Designing a Minibinder for UPF0235 Protein HYN46_12215

An arginine stands out on one strand of our target, UPF0235 protein HYN46_12215 from Moraxellaceae. It offers a binder a positive charge, hydrogen-bond donors and a long side chain to lean against.

The target sequence: MLSDSVPAFAFFVKVQPNAKKTEILGLETINHPASNIPTSMLKIRLAAPPIDGKANQVLCAFIAKQFDVPLRQVTLQSGEASKIKRILVDQPKVIPALLNDID

The starting binder, 92 residues long: SLTVREALKIVAGYLDGDEKAREKLRKALRSEEISKFWRLLPRAQHDPRYREAAKRLLKKVKGMSDEEAEEFLTKARDEDLGNFVYYLRENA

Nothing here is measured; every structure and every effect on binding is predicted.

That arginine is target R86, and the site also takes in target F12, I37 and D103. The binder faces them mainly with its third and sixth helices. Each trial makes one or two swaps in the parent, meaning the best design so far, and every swap is in the binder.

1. Take P to V at position 42 with H to N at position 46, both in the third helix. The proline rests on target R86, the histidine on target Q77 and L88. What do these swaps do to predicted affinity? Prediction: They raise it, and this variant becomes the parent. Binder V42 reaches target F12 as well as R86, while binder N46 stays against target L88 and hydrogen-bonds to Q77. Better nonpolar packing, the new bond or both may be responsible.

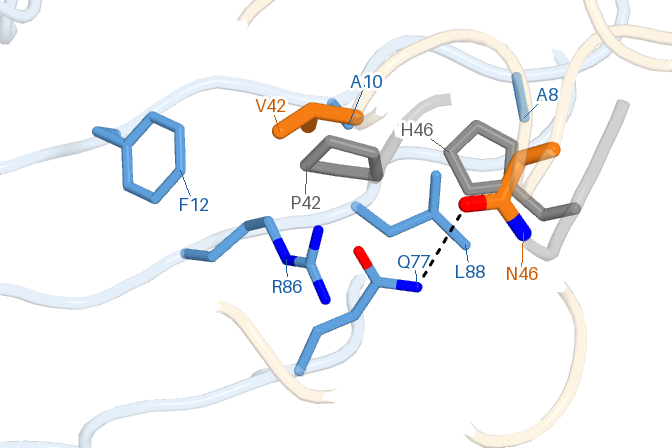
P to V at position 42 and H to N at position 46, with old side chains gray, new ones orange, and target residues including F12, Q77, R86 and L88 blue. The close-ups each come from a single predicted structure, whose polar contacts are dashed; a bond that most other predictions lack is treated as absent in the text.

2. Binder V42 now lies against target F12 and R86. Is V to R at position 42 expected to enhance or reduce affinity? Prediction: Expected to reduce it greatly. No reliable bound structure emerges. A long cationic side chain probably crowds this spot and repels target R86.

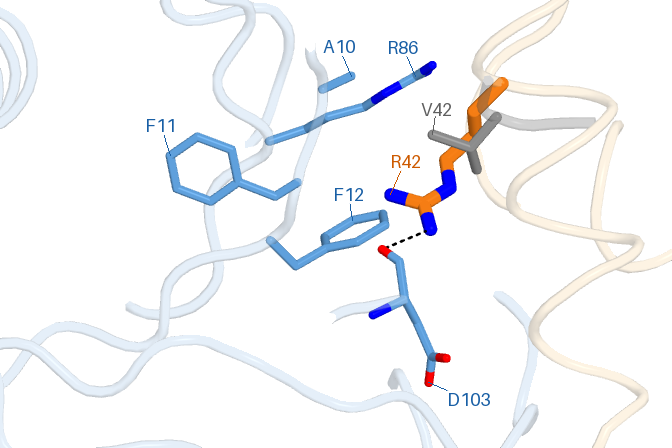
V to R at position 42, with target F12 and R86.

3. Binder D47, in a loop, only grazes target P7. Does D to M at position 47 enhance modelled affinity over the parent? Prediction: No, it is much diminished. Methionine settles against target P7 and binder V4 gains a backbone hydrogen bond to target D103, but binder W38 loses its hydrogen bond to target T39. These contacts do not readily explain so large a drop.

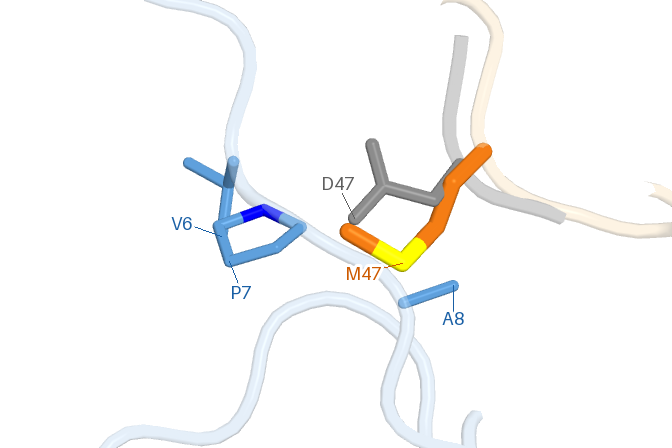
D to M at position 47, with target V6, P7 and A8.

4. In the sixth helix, binder L81 brushes target R86. What does L to H at position 81 do to computed affinity? Prediction: It reduces it sharply, leaving no dependable model of the complex. With so little target contact, the leucine may serve mainly the binder's own packing, which a polar ring could upset.

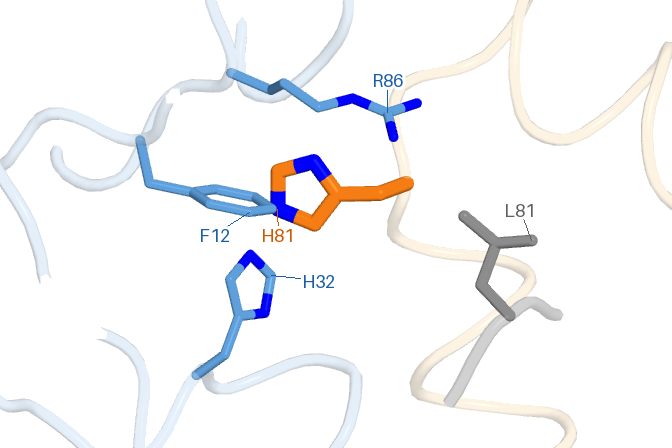
L to H at position 81, overlaid on the parent's pose, with target F12, H32 and R86.

5. Binder V85 and Y86 both press on target I37, and the tyrosine hydrogen-bonds to the backbone of target S35 and N36. Should we expect V to K at position 85 with Y to L at position 86 to enhance or reduce affinity? Prediction: Expect a large reduction. The binder cannot be placed with confidence. Lysine brings charge to a nonpolar contact and leucine lacks the hydroxyl, so either could be at fault.

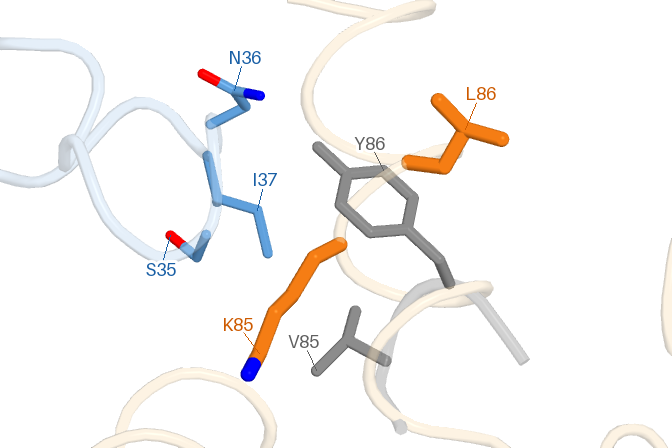
V to K at position 85 and Y to L at position 86, overlaid on the parent's pose, with target S35, N36 and I37.

6. Now combine L to R at position 81 with Y to E at position 86. The leucine skims target R86, while the tyrosine holds the target's S35 to I37 stretch. Is predicted affinity enhanced over the parent? Prediction: No, greatly diminished. No trustworthy arrangement appears. Both swaps put charge where nonpolar bulk may be needed, and we cannot separate their effects.

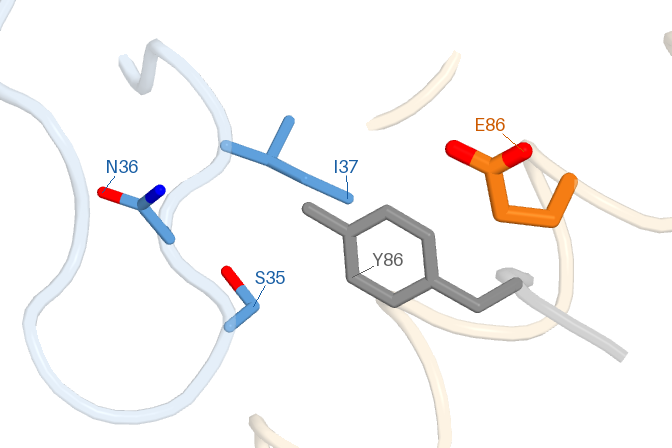
Y to E at position 86, with target S35, N36 and I37.

7. Binder I34, in the third helix, makes only glancing contact with target I37. What does I to W at position 34 do to modelled affinity? Prediction: It lowers it steeply, and the binding geometry becomes uncertain. The indole is probably too large here; light contact need not mean spare room.

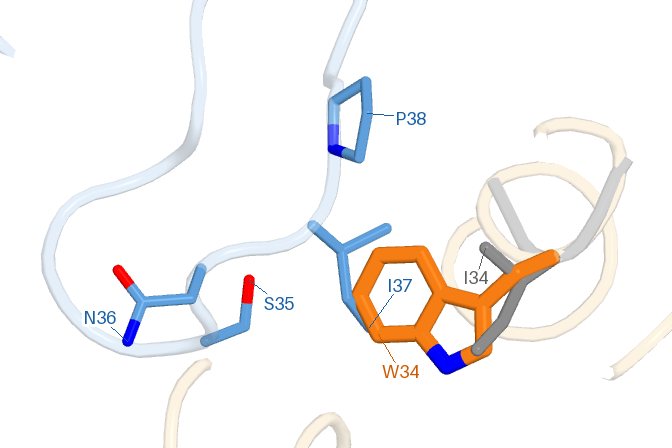
I to W at position 34, overlaid on the parent's pose, with target I37 and P38.

8. Return to binder V85, which sits against target I37. Is V to W at position 85 expected to be affinity-enhancing or affinity-reducing? Prediction: Expected to be reducing. Tryptophan finds no lasting target contact. Binder R39 gains a salt bridge to target D103, but binder W38 loses its hydrogen bond to target T39. A compact nonpolar side chain seems to suit position 85, which also fits the lysine trial.

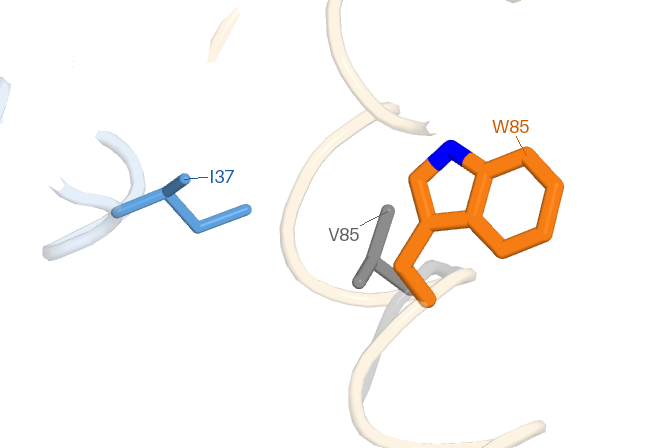
V to W at position 85, with target I37.

9. The binder's own S35 lightly meets target I37 and P38, and binder Y86 engages target S35, N36 and I37. Does S to W at position 35 with Y to L at position 86 improve on the parent's computed affinity? Prediction: No, it falls far below. The complex has no reliable structure. Crowding at position 35, loss of the tyrosine's hydrogen bonds or both could account for it.

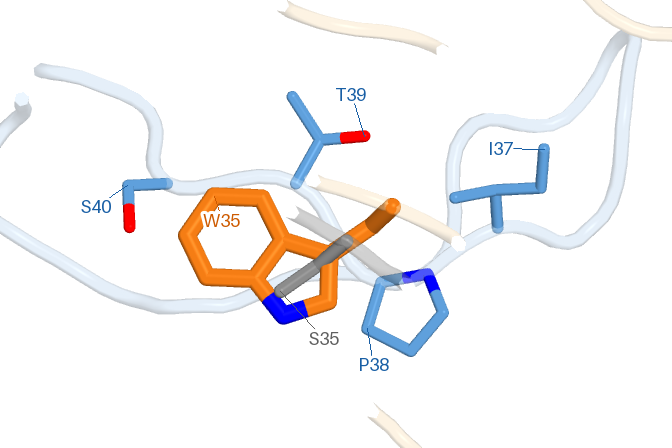
S to W at position 35, with target I37, P38 and T39.

10. Binder R5, in the first helix, has no persistent partner on the target. What does R to W at position 5 do to predicted affinity? Prediction: It leaves it about the same, and the parent stays. Tryptophan finds no steady partner either, probably because the position lies outside the interface. Binder K36 now touches target D103 and binder R39 forms a salt bridge with it, without evident benefit.

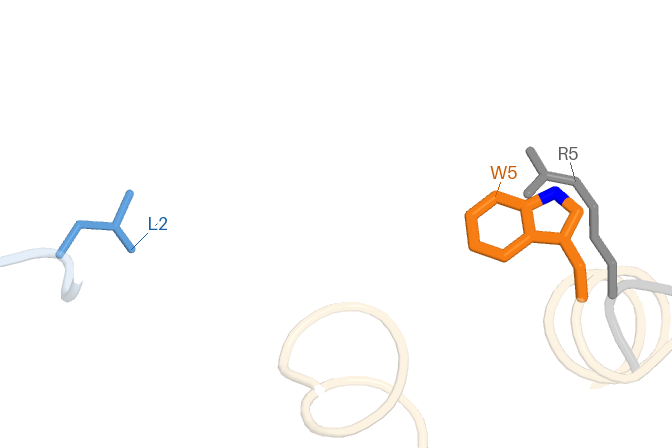
R to W at position 5, with target L2.

11. Binder V4 leans on target D103, and binder S35 grazes target I37 and P38. Is V to G at position 4 with S to L at position 35 expected to strengthen or weaken binding? Prediction: Expected to weaken it greatly. No convincing placement results. Glycine removes a contacting side chain and may loosen the helix, while leucine may be too bulky; neither is tested alone.

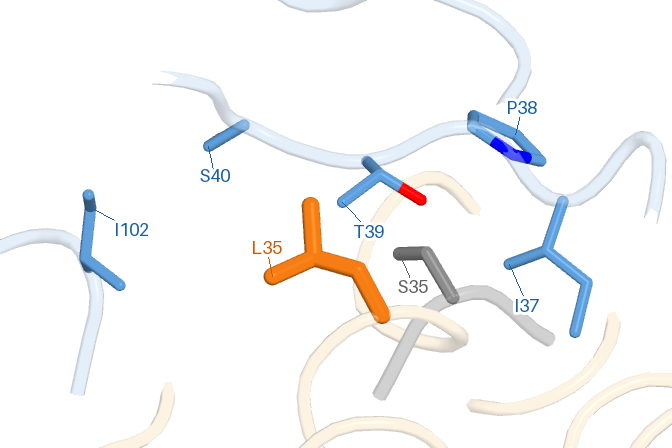
S to L at position 35, with target I37, P38 and I102.

12. Binder Q45, in the third helix, hydrogen-bonds to target R86. Does Q to S at position 45 give higher modelled affinity than the parent? Prediction: No, lower. Serine scarcely reaches target Q77 and R86, and binder N46 loses its hydrogen bond to target Q77, although binder R39 gains the salt bridge to target D103. Serine appears too short to do glutamine's job.

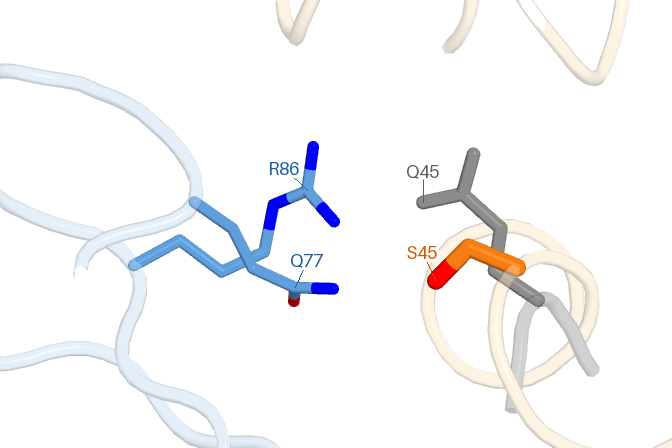
Q to S at position 45, with target Q77 and R86.

13. Consider S to F at position 35 alone, replacing the serine at the edge of target I37 and P38. What happens to computed affinity? Prediction: It drops sharply, with no dependable bound structure. This time the loss belongs to position 35 itself. With the tryptophan and leucine variants, it suggests room for only a small side chain.

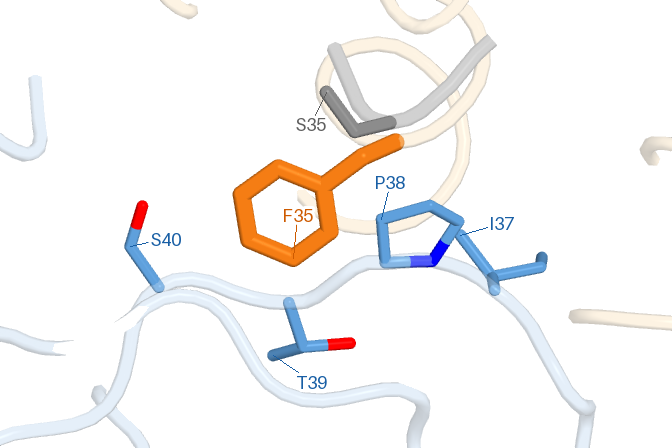
S to F at position 35, with target I37, P38 and T39.

14. Binder R5, we recall, makes no stable target contact. Is R to M at position 5 expected to enhance or reduce affinity? Prediction: Expected to do neither, so the parent is kept. Methionine also fails to engage the target, though binder R39 again pairs with target D103. The position seems tolerant because it contributes little to the interface.

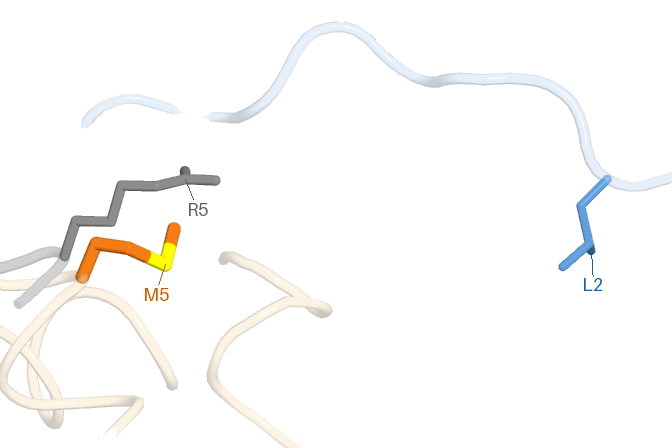
R to M at position 5, with target L2.

15. Q to D at position 45 replaces the glutamine that hydrogen-bonds to target R86. Does this variant show enhanced predicted affinity over the parent? Prediction: No, severely diminished. The binder's position on the target becomes unclear. An acid near an arginine sounds attractive, but aspartate, like serine, is shorter than glutamine, and it is a poor helix former. Reach may matter more than charge here.

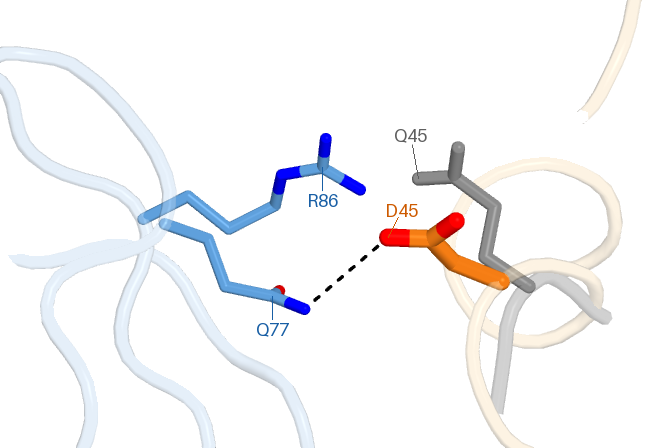
Q to D at position 45, with target Q77 and R86.

16. Binder W38 nestles among target F12, H32, S35, I37 and T39, hydrogen-bonding to the last, while binder G82 just meets target S35 and I37. What does W to T at position 38 with G to N at position 82 do to modelled affinity? Prediction: It reduces it greatly, and no credible complex emerges. Threonine probably leaves a gap, and asparagine may crowd a close approach, but their shares are unknown.

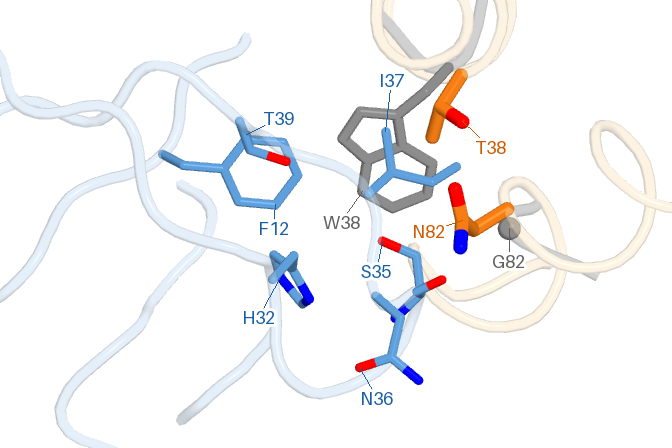
W to T at position 38 and G to N at position 82, overlaid on the parent's pose, with target F12, S35, I37 and T39.

17. Binder V42 contacts target F12 and R86, and binder E79 rests on target A34. Should V to M at position 42 with E to L at position 79 be expected to enhance or reduce affinity? Prediction: Expected to reduce it steeply. The bound arrangement is unresolved. Methionine, like arginine, may be too long for position 42, though losing the glutamate could matter as much.

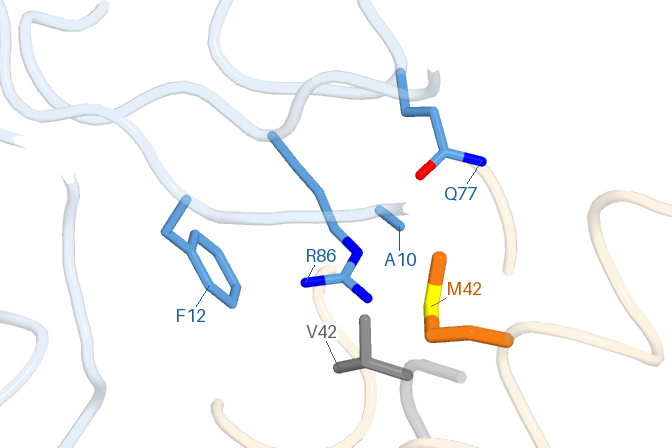
V to M at position 42, with target F12, Q77 and R86.

18. Binder N46 hydrogen-bonds to target Q77 and lies against target L88. Does N to D at position 46 enhance computed affinity over the parent? Prediction: Yes, enhanced, and this variant becomes the parent. Aspartate keeps both contacts. Binder R39 gains the salt bridge to target D103 and binder D47 settles on target P7, while binder D78 loses a hydrogen bond to target H32. The likely benefit is negative charge near target R86 with almost no change in shape.

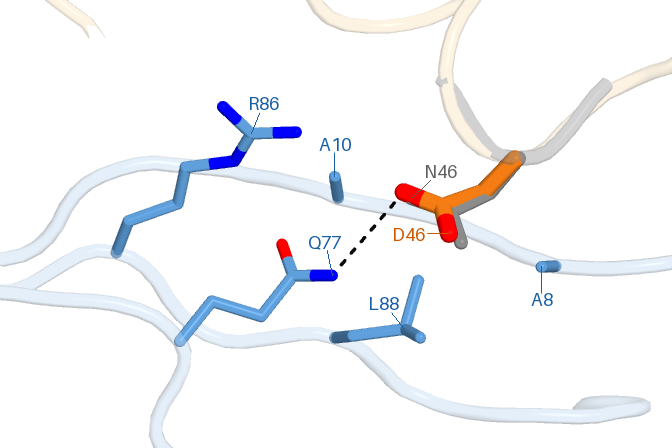
N to D at position 46, with target Q77, R86 and L88.

19. Binder W38 still touches target F12, H32, S35 and I37 and hydrogen-bonds to target T39. What does W to Y at position 38 do to predicted affinity? Prediction: It raises it greatly, and the swap is kept. Tyrosine gives up target H32, retains the other packing, and hydrogen-bonds to target S35 instead of T39. Binder R43 gains contact with target F9 and a hydrogen bond to the backbone of target A8, and binder Y86 now rests on target N36. A smaller ring may let the helices seat more closely while filling space that threonine could not.

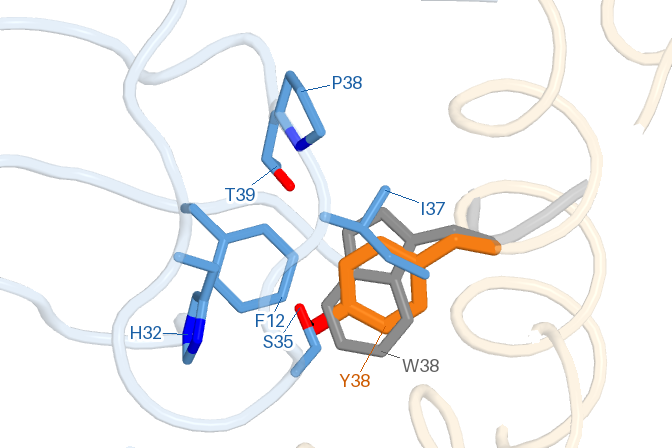
W to Y at position 38, with target F12, S35, I37 and T39.

The best design overall comes from trial 19 and carries W to Y at position 38, P to V at position 42 and H to D at position 46, the last by way of asparagine. Its interface is modelled with confidence, and it is predicted to bind far better than the start.

Its sequence: SLTVREALKIVAGYLDGDEKAREKLRKALRSEEISKFYRLLVRAQDDPRYREAAKRLLKKVKGMSDEEAEEFLTKARDEDLGNFVYYLRENA

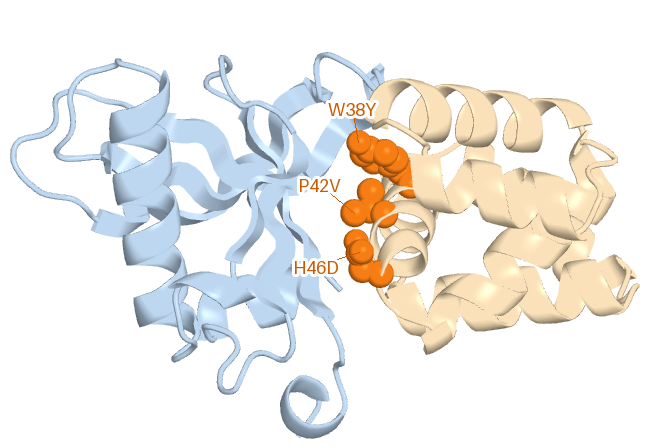
The whole final complex, with the target pale blue, the binder pale orange and side chains that differ from the start as orange spheres.

So what does this target want? Around target F12 and R86, the predictions favor a compact nonpolar residue such as valine at binder position 42, glutamine's reach at 45 and aspartate at 46. In the final model, binder D46 and D78 both form salt bridges with target R86. Around target I37, the predictions favor tyrosine at binder position 38 and valine at 85. They also lean toward keeping tyrosine at 86, although it is only ever replaced alongside another swap. At the edges, binder V4, R39 and R43 meet target D103, and aspartate is preferred to methionine at binder position 47, beside target P7.

The predictions disfavor added bulk at binder positions 34, 35 and 85, long side chains at 42, short ones at 45, and polar or charged replacements for binder L81. Position 5 tolerates both swaps tried, but residues that only graze the target are often among the least forgiving.